User: What chemical problem does this site on the Mytilus sarcoplasmic calcium-binding protein pose for a minibinder?

Target: MDYLKKKWALWYRSLDVNHDGSVSFDDVKECQRKFVELNQLTSEKIEQIRADVEKWWTTFILPSKDATVTMEKFLEKLAEEYKSDKGAFVQKMNTCFSTILNVFDTNADREISVEELIISFKAFGQDNEKLIRQNFVLMEPKNETVPLQQVVNAWVQFTTCADETKKDVIRDSFE

Starting binder: NPPEKVKTPEEYAALMAEMIPKFQRIAELRRQGRKKNKEEIDDLIDELLDMMERLDAQQQNEIFQTGFNEYYNAGAPGQ

Folding the sequences together gives this model.
Amino acid sequence: MDYLKKKWALWYRSLDVNHDGSVSFDDVKECQRKFVELNQLTSEKIEQIRADVEKWWTTFILPSKDATVTMEKFLEKLAEEYKSDKGAFVQKMNTCFSTILNVFDTNADREISVEELIISFKAFGQDNEKLIRQNFVLMEPKNETVPLQQVVNAWVQFTTCADETKKDVIRDSFE
Amino acid sequence: NPPEKVKTPEEYAALMAEMIPKFQRIAELRRQGRKKNKEEIDDLIDELLDMMERLDAQQQNEIFQTGFNEYYNAGAPGQ
């Protein structure tokens, strides 16, 4: 459990998009702003993408728009869900990361380019392009992309695997 | 060391033949009482996650679509 909590703490720090020490709707707005700006979106889909980002946050991260989630509460909730029903937790993590990565797959081809991956991390306050490129190489891309499900699987392993001896490319991307 | 990936259709079929009964067992244990059977269910989940590491991304997506959805819906067919 301690290893999982360390990994969940890394995830929490990315959810604190504006780096103010807590996770709230201000982080949703910053995430939306960064994603729109980084994709240079001028299309009719900007409002749909903003709505999809907000829906993800309010489905998986924030219990309400006016909630503030601390590190302690975040870890406590994940630990309770994991201990209560591990299979349901695994399925929830797959749905969680599938949902947000489908939003970031803006050309909807179910392949993730390094540029799409960089934008997804930057929208969550992770402005380390070199580390993101290293993480992408570790996923062994073909034709400069990886399947969307491969990125999802990496995040599911990150949030659900308690064996710290196993390779974890997401864990390693936070250092 | 990560487990060796399946390389042939025969190896894939053999792994699926091993995984499907585990999903079916989880569904049965859940119907009997999820809380009383929690330890066996969690062990089966860990085994399935380890086995999934031998699959490529598309194969893993199929398992999430069918196997884990069956876990949630208890007693869904093992098609």

Expert: The site is largely helical, with nonpolar side chains such as V90 and V156 among charged residues (D85, K86, K166) and amides (Q91, Q149, N153). A binder must cover the nonpolar parts while offering partners to polar groups that lose their water. Every structure, gain, loss and tie discussed here is computed rather than measured.

User: With the start as the reference, do R to K at position 34 and F to N at position 64 tend to improve or spoil binding?

Expert: They are predicted to spoil it badly. K34 keeps the salt bridge to target D85 but loses the hydrogen bond to target S84's backbone. N64 hydrogen-bonds to target N94, giving up phenylalanine's packing there and on V90. Either replacement could be responsible.

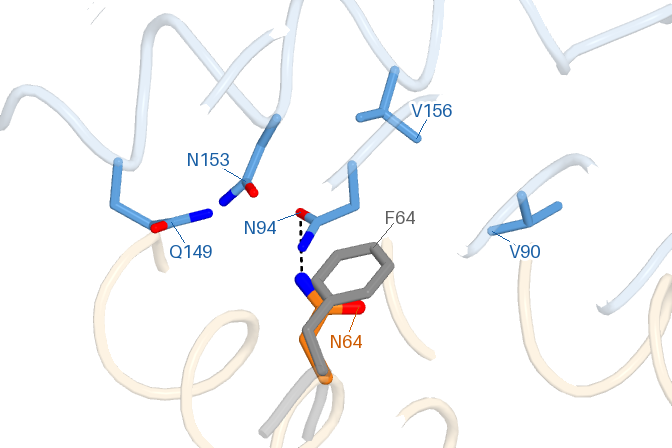
F to N at position 64 near V90 and N94, with the old side chain gray, the new orange and target residues blue. Only one of the repeated predictions is pictured each time, with dashes for its possible hydrogen bonds; the text follows the consensus of the predictions, so the two can differ.

User: How's binding affected by R to Y at position 34 with F to I at position 64?

Expert: Negatively, in the prediction. Y34 lies against target D85 without arginine's salt bridge or hydrogen bond, and I64 reaches target N94 but not V90. Their effects can't be separated.

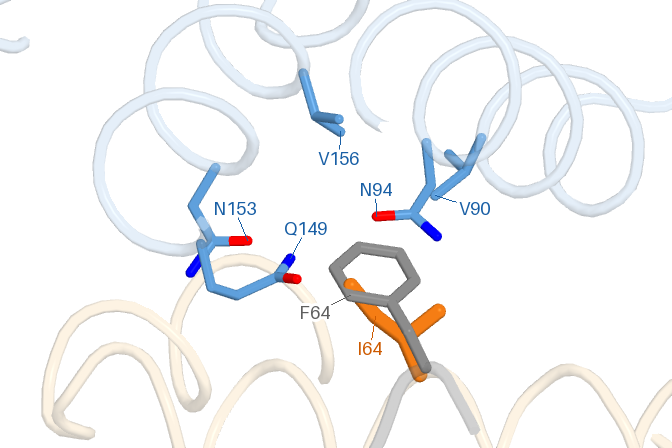
F to I at position 64, with target V90 and N94.

User: Does F to L at position 68 help or hurt?

Expert: It hurts predicted binding. The ring rests on target V90, whereas leucine only grazes V90 and Q91, probably leaving that surface less covered.

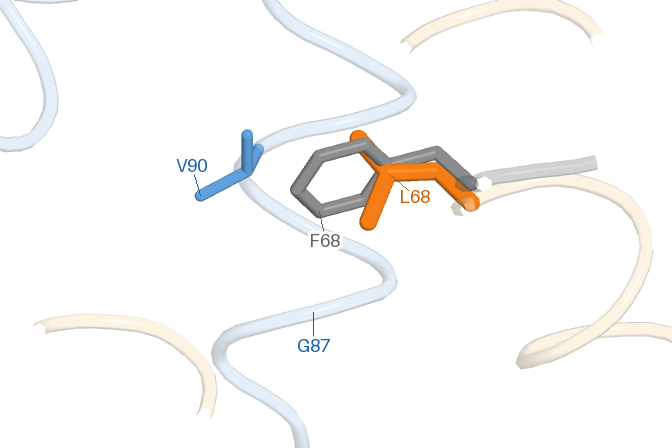
F to L at position 68, with target G87 and V90.

User: Does D to F at position 42 improve or spoil binding?

Expert: It spoils predicted binding severely. Phenylalanine extends the contact from target K86 to Y82 and K83, but binder R34 loses its salt bridge to target D85. Removing an acid beside lysines may also cost something.

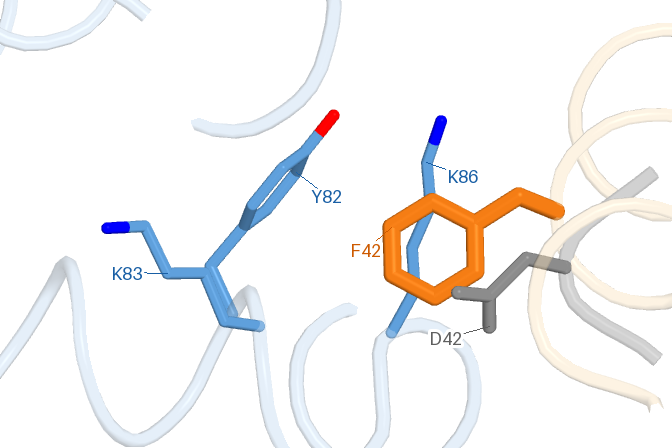
D to F at position 42, with target Y82, K83 and K86.

User: What is the effect of N to Y at position 61?

Expert: Positive, as modelled, so this variant becomes the reference. Both side chains, in the binder's third helix, lie against target Q149; tyrosine plausibly offers it more nonpolar surface.

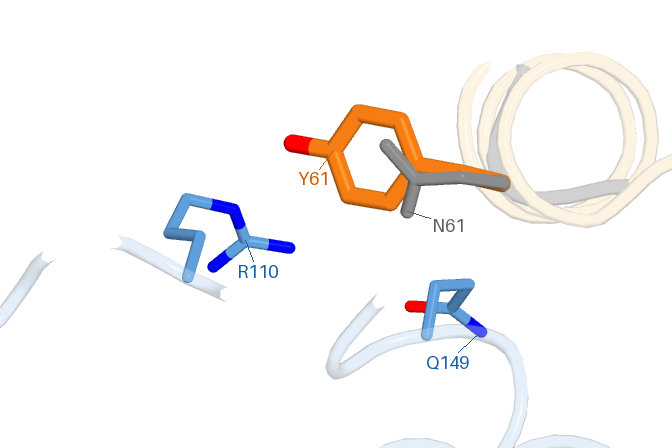
N to Y at position 61, with target R110 and Q149.

User: Does A to V at position 57 help or hurt?

Expert: It is expected to hurt. This loop alanine fits against target P147, Q149 and Q150. Valine loses P147, perhaps because its branched side chain sits less snugly.

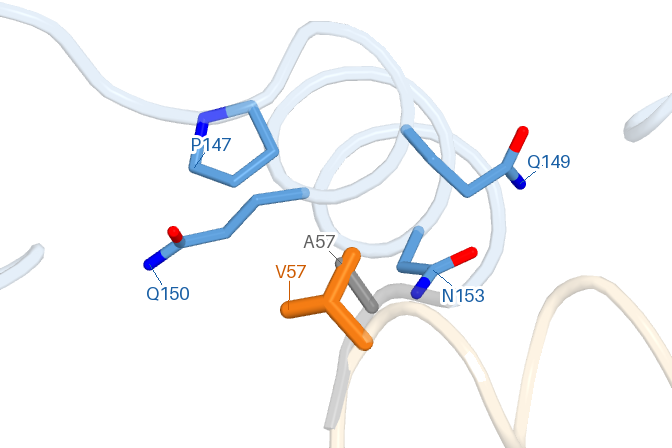
A to V at position 57, with target P147, Q149 and Q150.

User: Do Q to W at position 65 and N to D at position 73 tend to improve or spoil binding?

Expert: They improve predicted binding, and both enter the reference. Q65 has no stable contact, while W65 spans target V90, N94 and V156 and hydrogen-bonds to N153. Position 73 hydrogen-bonds to target Q91 either way. Tryptophan looks the likelier contributor, but no variant isolates it.

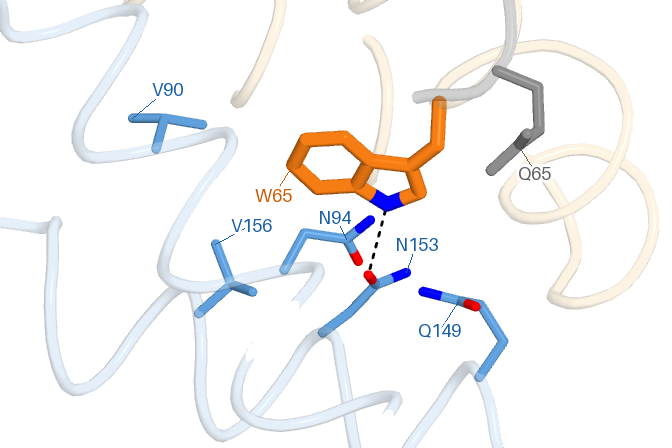
Q to W at position 65, with target V90, N94, N153 and V156.

User: How's binding affected by R to E at position 30 with E to D at position 53?

Expert: Very negatively, by the calculation. Binder R30 pairs with target D85, so glutamate turns attraction into likely repulsion, and binder R34's hydrogen bond to target S84 also disappears. D53 gains a salt bridge to target K166, which E53 only brushes. The charge reversal is the likelier cause, though the two changes come together.

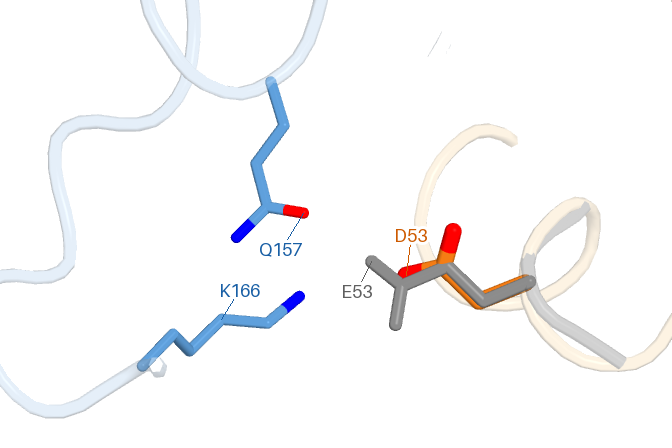
E to D at position 53, with target Q157 and K166.

User: Do N to I at position 1 and N to T at position 69 help or hurt?

Expert: They hurt predicted binding greatly. Position 1 has no lasting target contact either way. The shorter T69 loses asparagine's hydrogen bond to target Q91, which may explain the drop, although I1 can't be excluded.

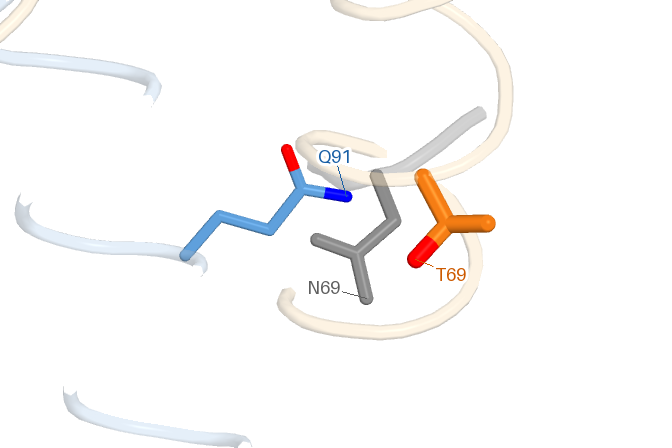
N to T at position 69, with target Q91.

User: Do L to V at position 49 and Y to W at position 61 improve or spoil binding?

Expert: They are predicted to spoil it badly. In the reference, L49 meets target V90, and Y61 meets target R110 and Q149. The variant yields no reliable bound arrangement, so there are no new contacts to interpret.

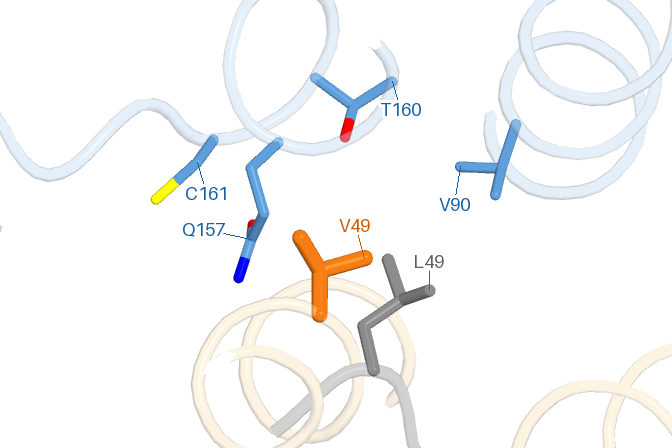
L to V at position 49, with target V90, Q157 and T160.

User: What does I to T at position 63 do to binding?

Expert: The predicted effect is positive, and T63 joins the reference. Neither side chain holds a target contact, so any effect is presumably indirect. Elsewhere, binder E53 gains a hydrogen bond to target Q157 and binder D56 a salt bridge to target K142, while binder Q60 loses its hydrogen bond to target N153.

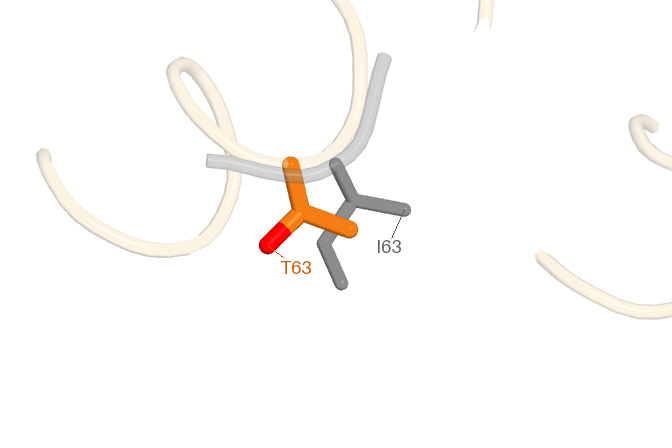
I to T at position 63, with no target residue close enough to draw.

User: Does Q to N at position 58 help or hurt?

Expert: Neither, in the prediction, so Q58 stays. Both amides touch target P147 and hydrogen-bond to Q149's backbone. Asparagine trades the backbone of target L148 for that of R110, apparently an even exchange.

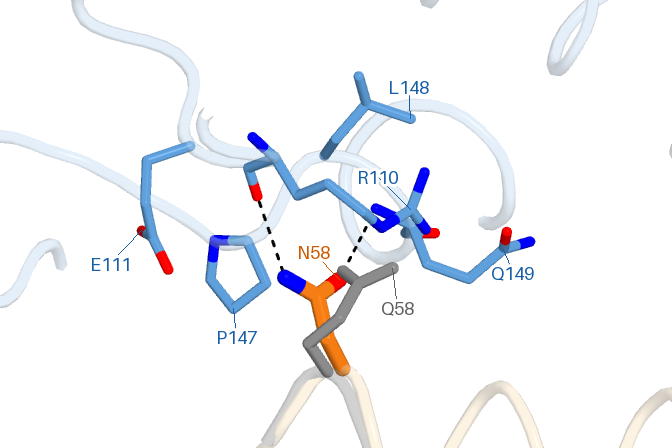
Q to N at position 58, with target R110, P147, L148 and Q149.

User: Does D to E at position 56 tend to improve or spoil binding?

Expert: It seems to do neither to predicted binding, and D56 remains. Either acid reaches target K142 from this loop, suggesting that length matters little.

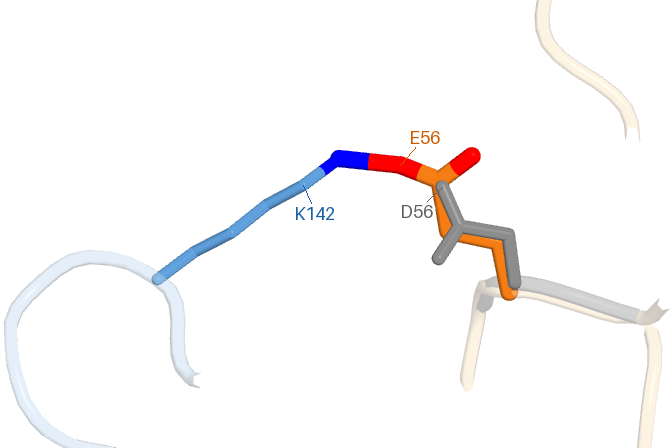
D to E at position 56, with target K142.

User: How's binding affected by L to A at position 49?

Expert: Very negatively, as computed. Alanine can't reach target V90, and its second-helix neighbours M52 and E53 lose target N153 and Q157, respectively, despite some gains elsewhere. Leucine's reach probably seats this helix, which would also fit the valine-containing variant.

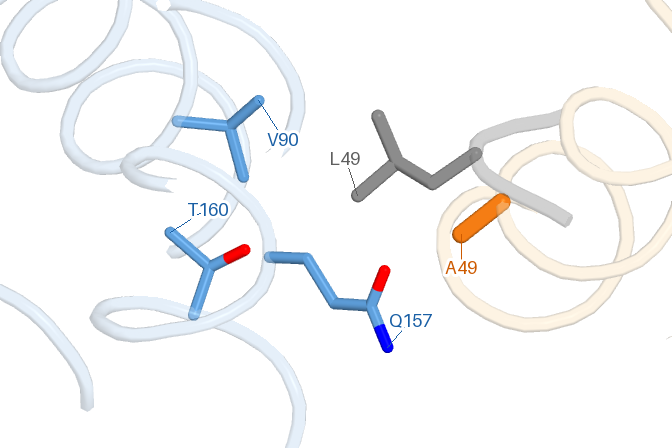
L to A at position 49, with target V90, Q157 and T160.

User: Does Y to L at position 61 help or hurt?

Expert: Neither, as modelled, so Y61 is kept. Leucine drops target P147 but still covers Q149 and Q150, suggesting that nonpolar bulk serves here without a ring.

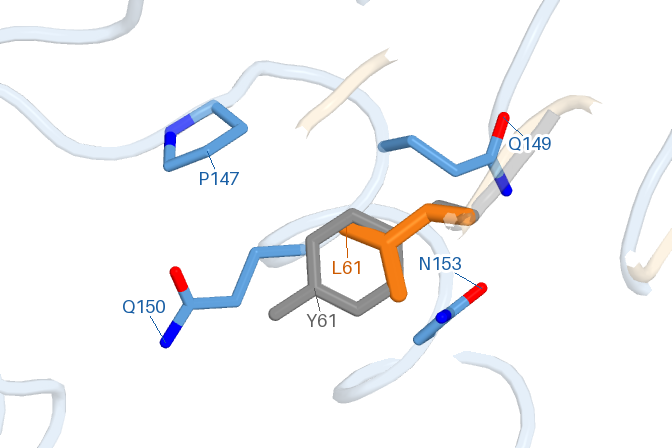
Y to L at position 61, with target P147, Q149 and Q150.

User: Does K to Q at position 38 improve or spoil binding?

Expert: Predicted binding hardly changes, and K38 stays. Both side chains hydrogen-bond to target K83's backbone, which needs a donor but apparently no charge.

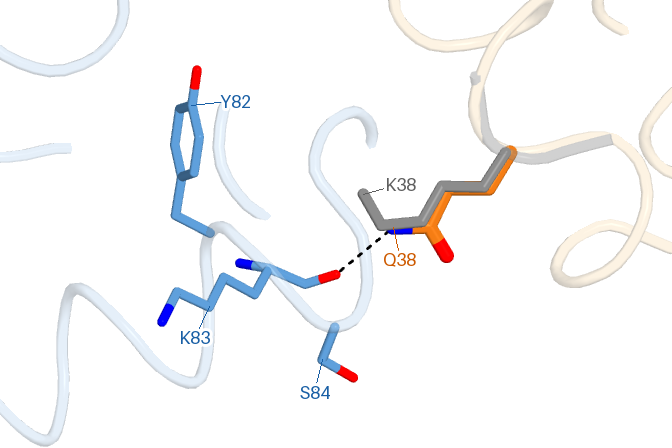
K to Q at position 38, with target Y82, K83 and S84.

User: Which design comes out best, and what does this target want?

Expert: The best carries Y61, T63, W65 and D73, with a confidently modelled interface and far better predicted binding than the start.

Final binder: NPPEKVKTPEEYAALMAEMIPKFQRIAELRRQGRKKNKEEIDDLIDELLDMMERLDAQQQYETFWTGFNEYYDAGAPGQ

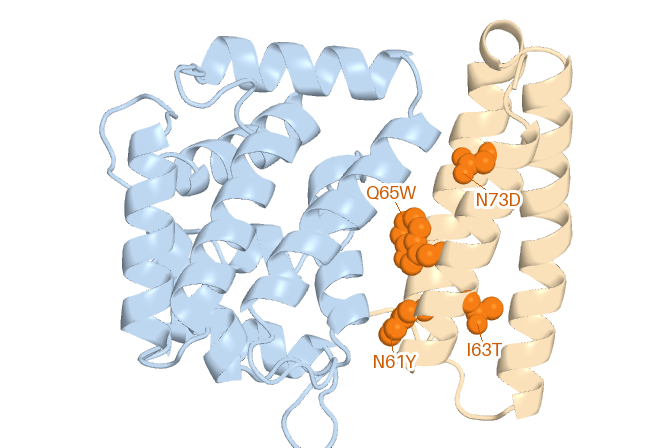
The whole final complex, with the target pale blue, the binder pale orange and side chains that differ from the start as orange spheres.

The predictions favor large nonpolar side chains around target V90: binder L49, F68 and, on evidence from paired replacements, F64 and W65. Against target Q149 they favor tyrosine or leucine at binder position 61, with small alanine at 57. Threonine is preferred to isoleucine at 63, away from the contacts.

Around that packing, they favor keeping binder R30 and R34 beside target D85, and binder N69 beside target Q91, though each is only ever changed in a pair. Binder positions 38, 56 and 58 tolerate replacements that preserve a hydrogen-bond donor, an acid and an amide, respectively.

They disfavor shrinking the side chains that cover target V90, placing an acid next to target D85, and exchanging binder D42 for phenylalanine beside the target's lysines, even though it touches more of the surface.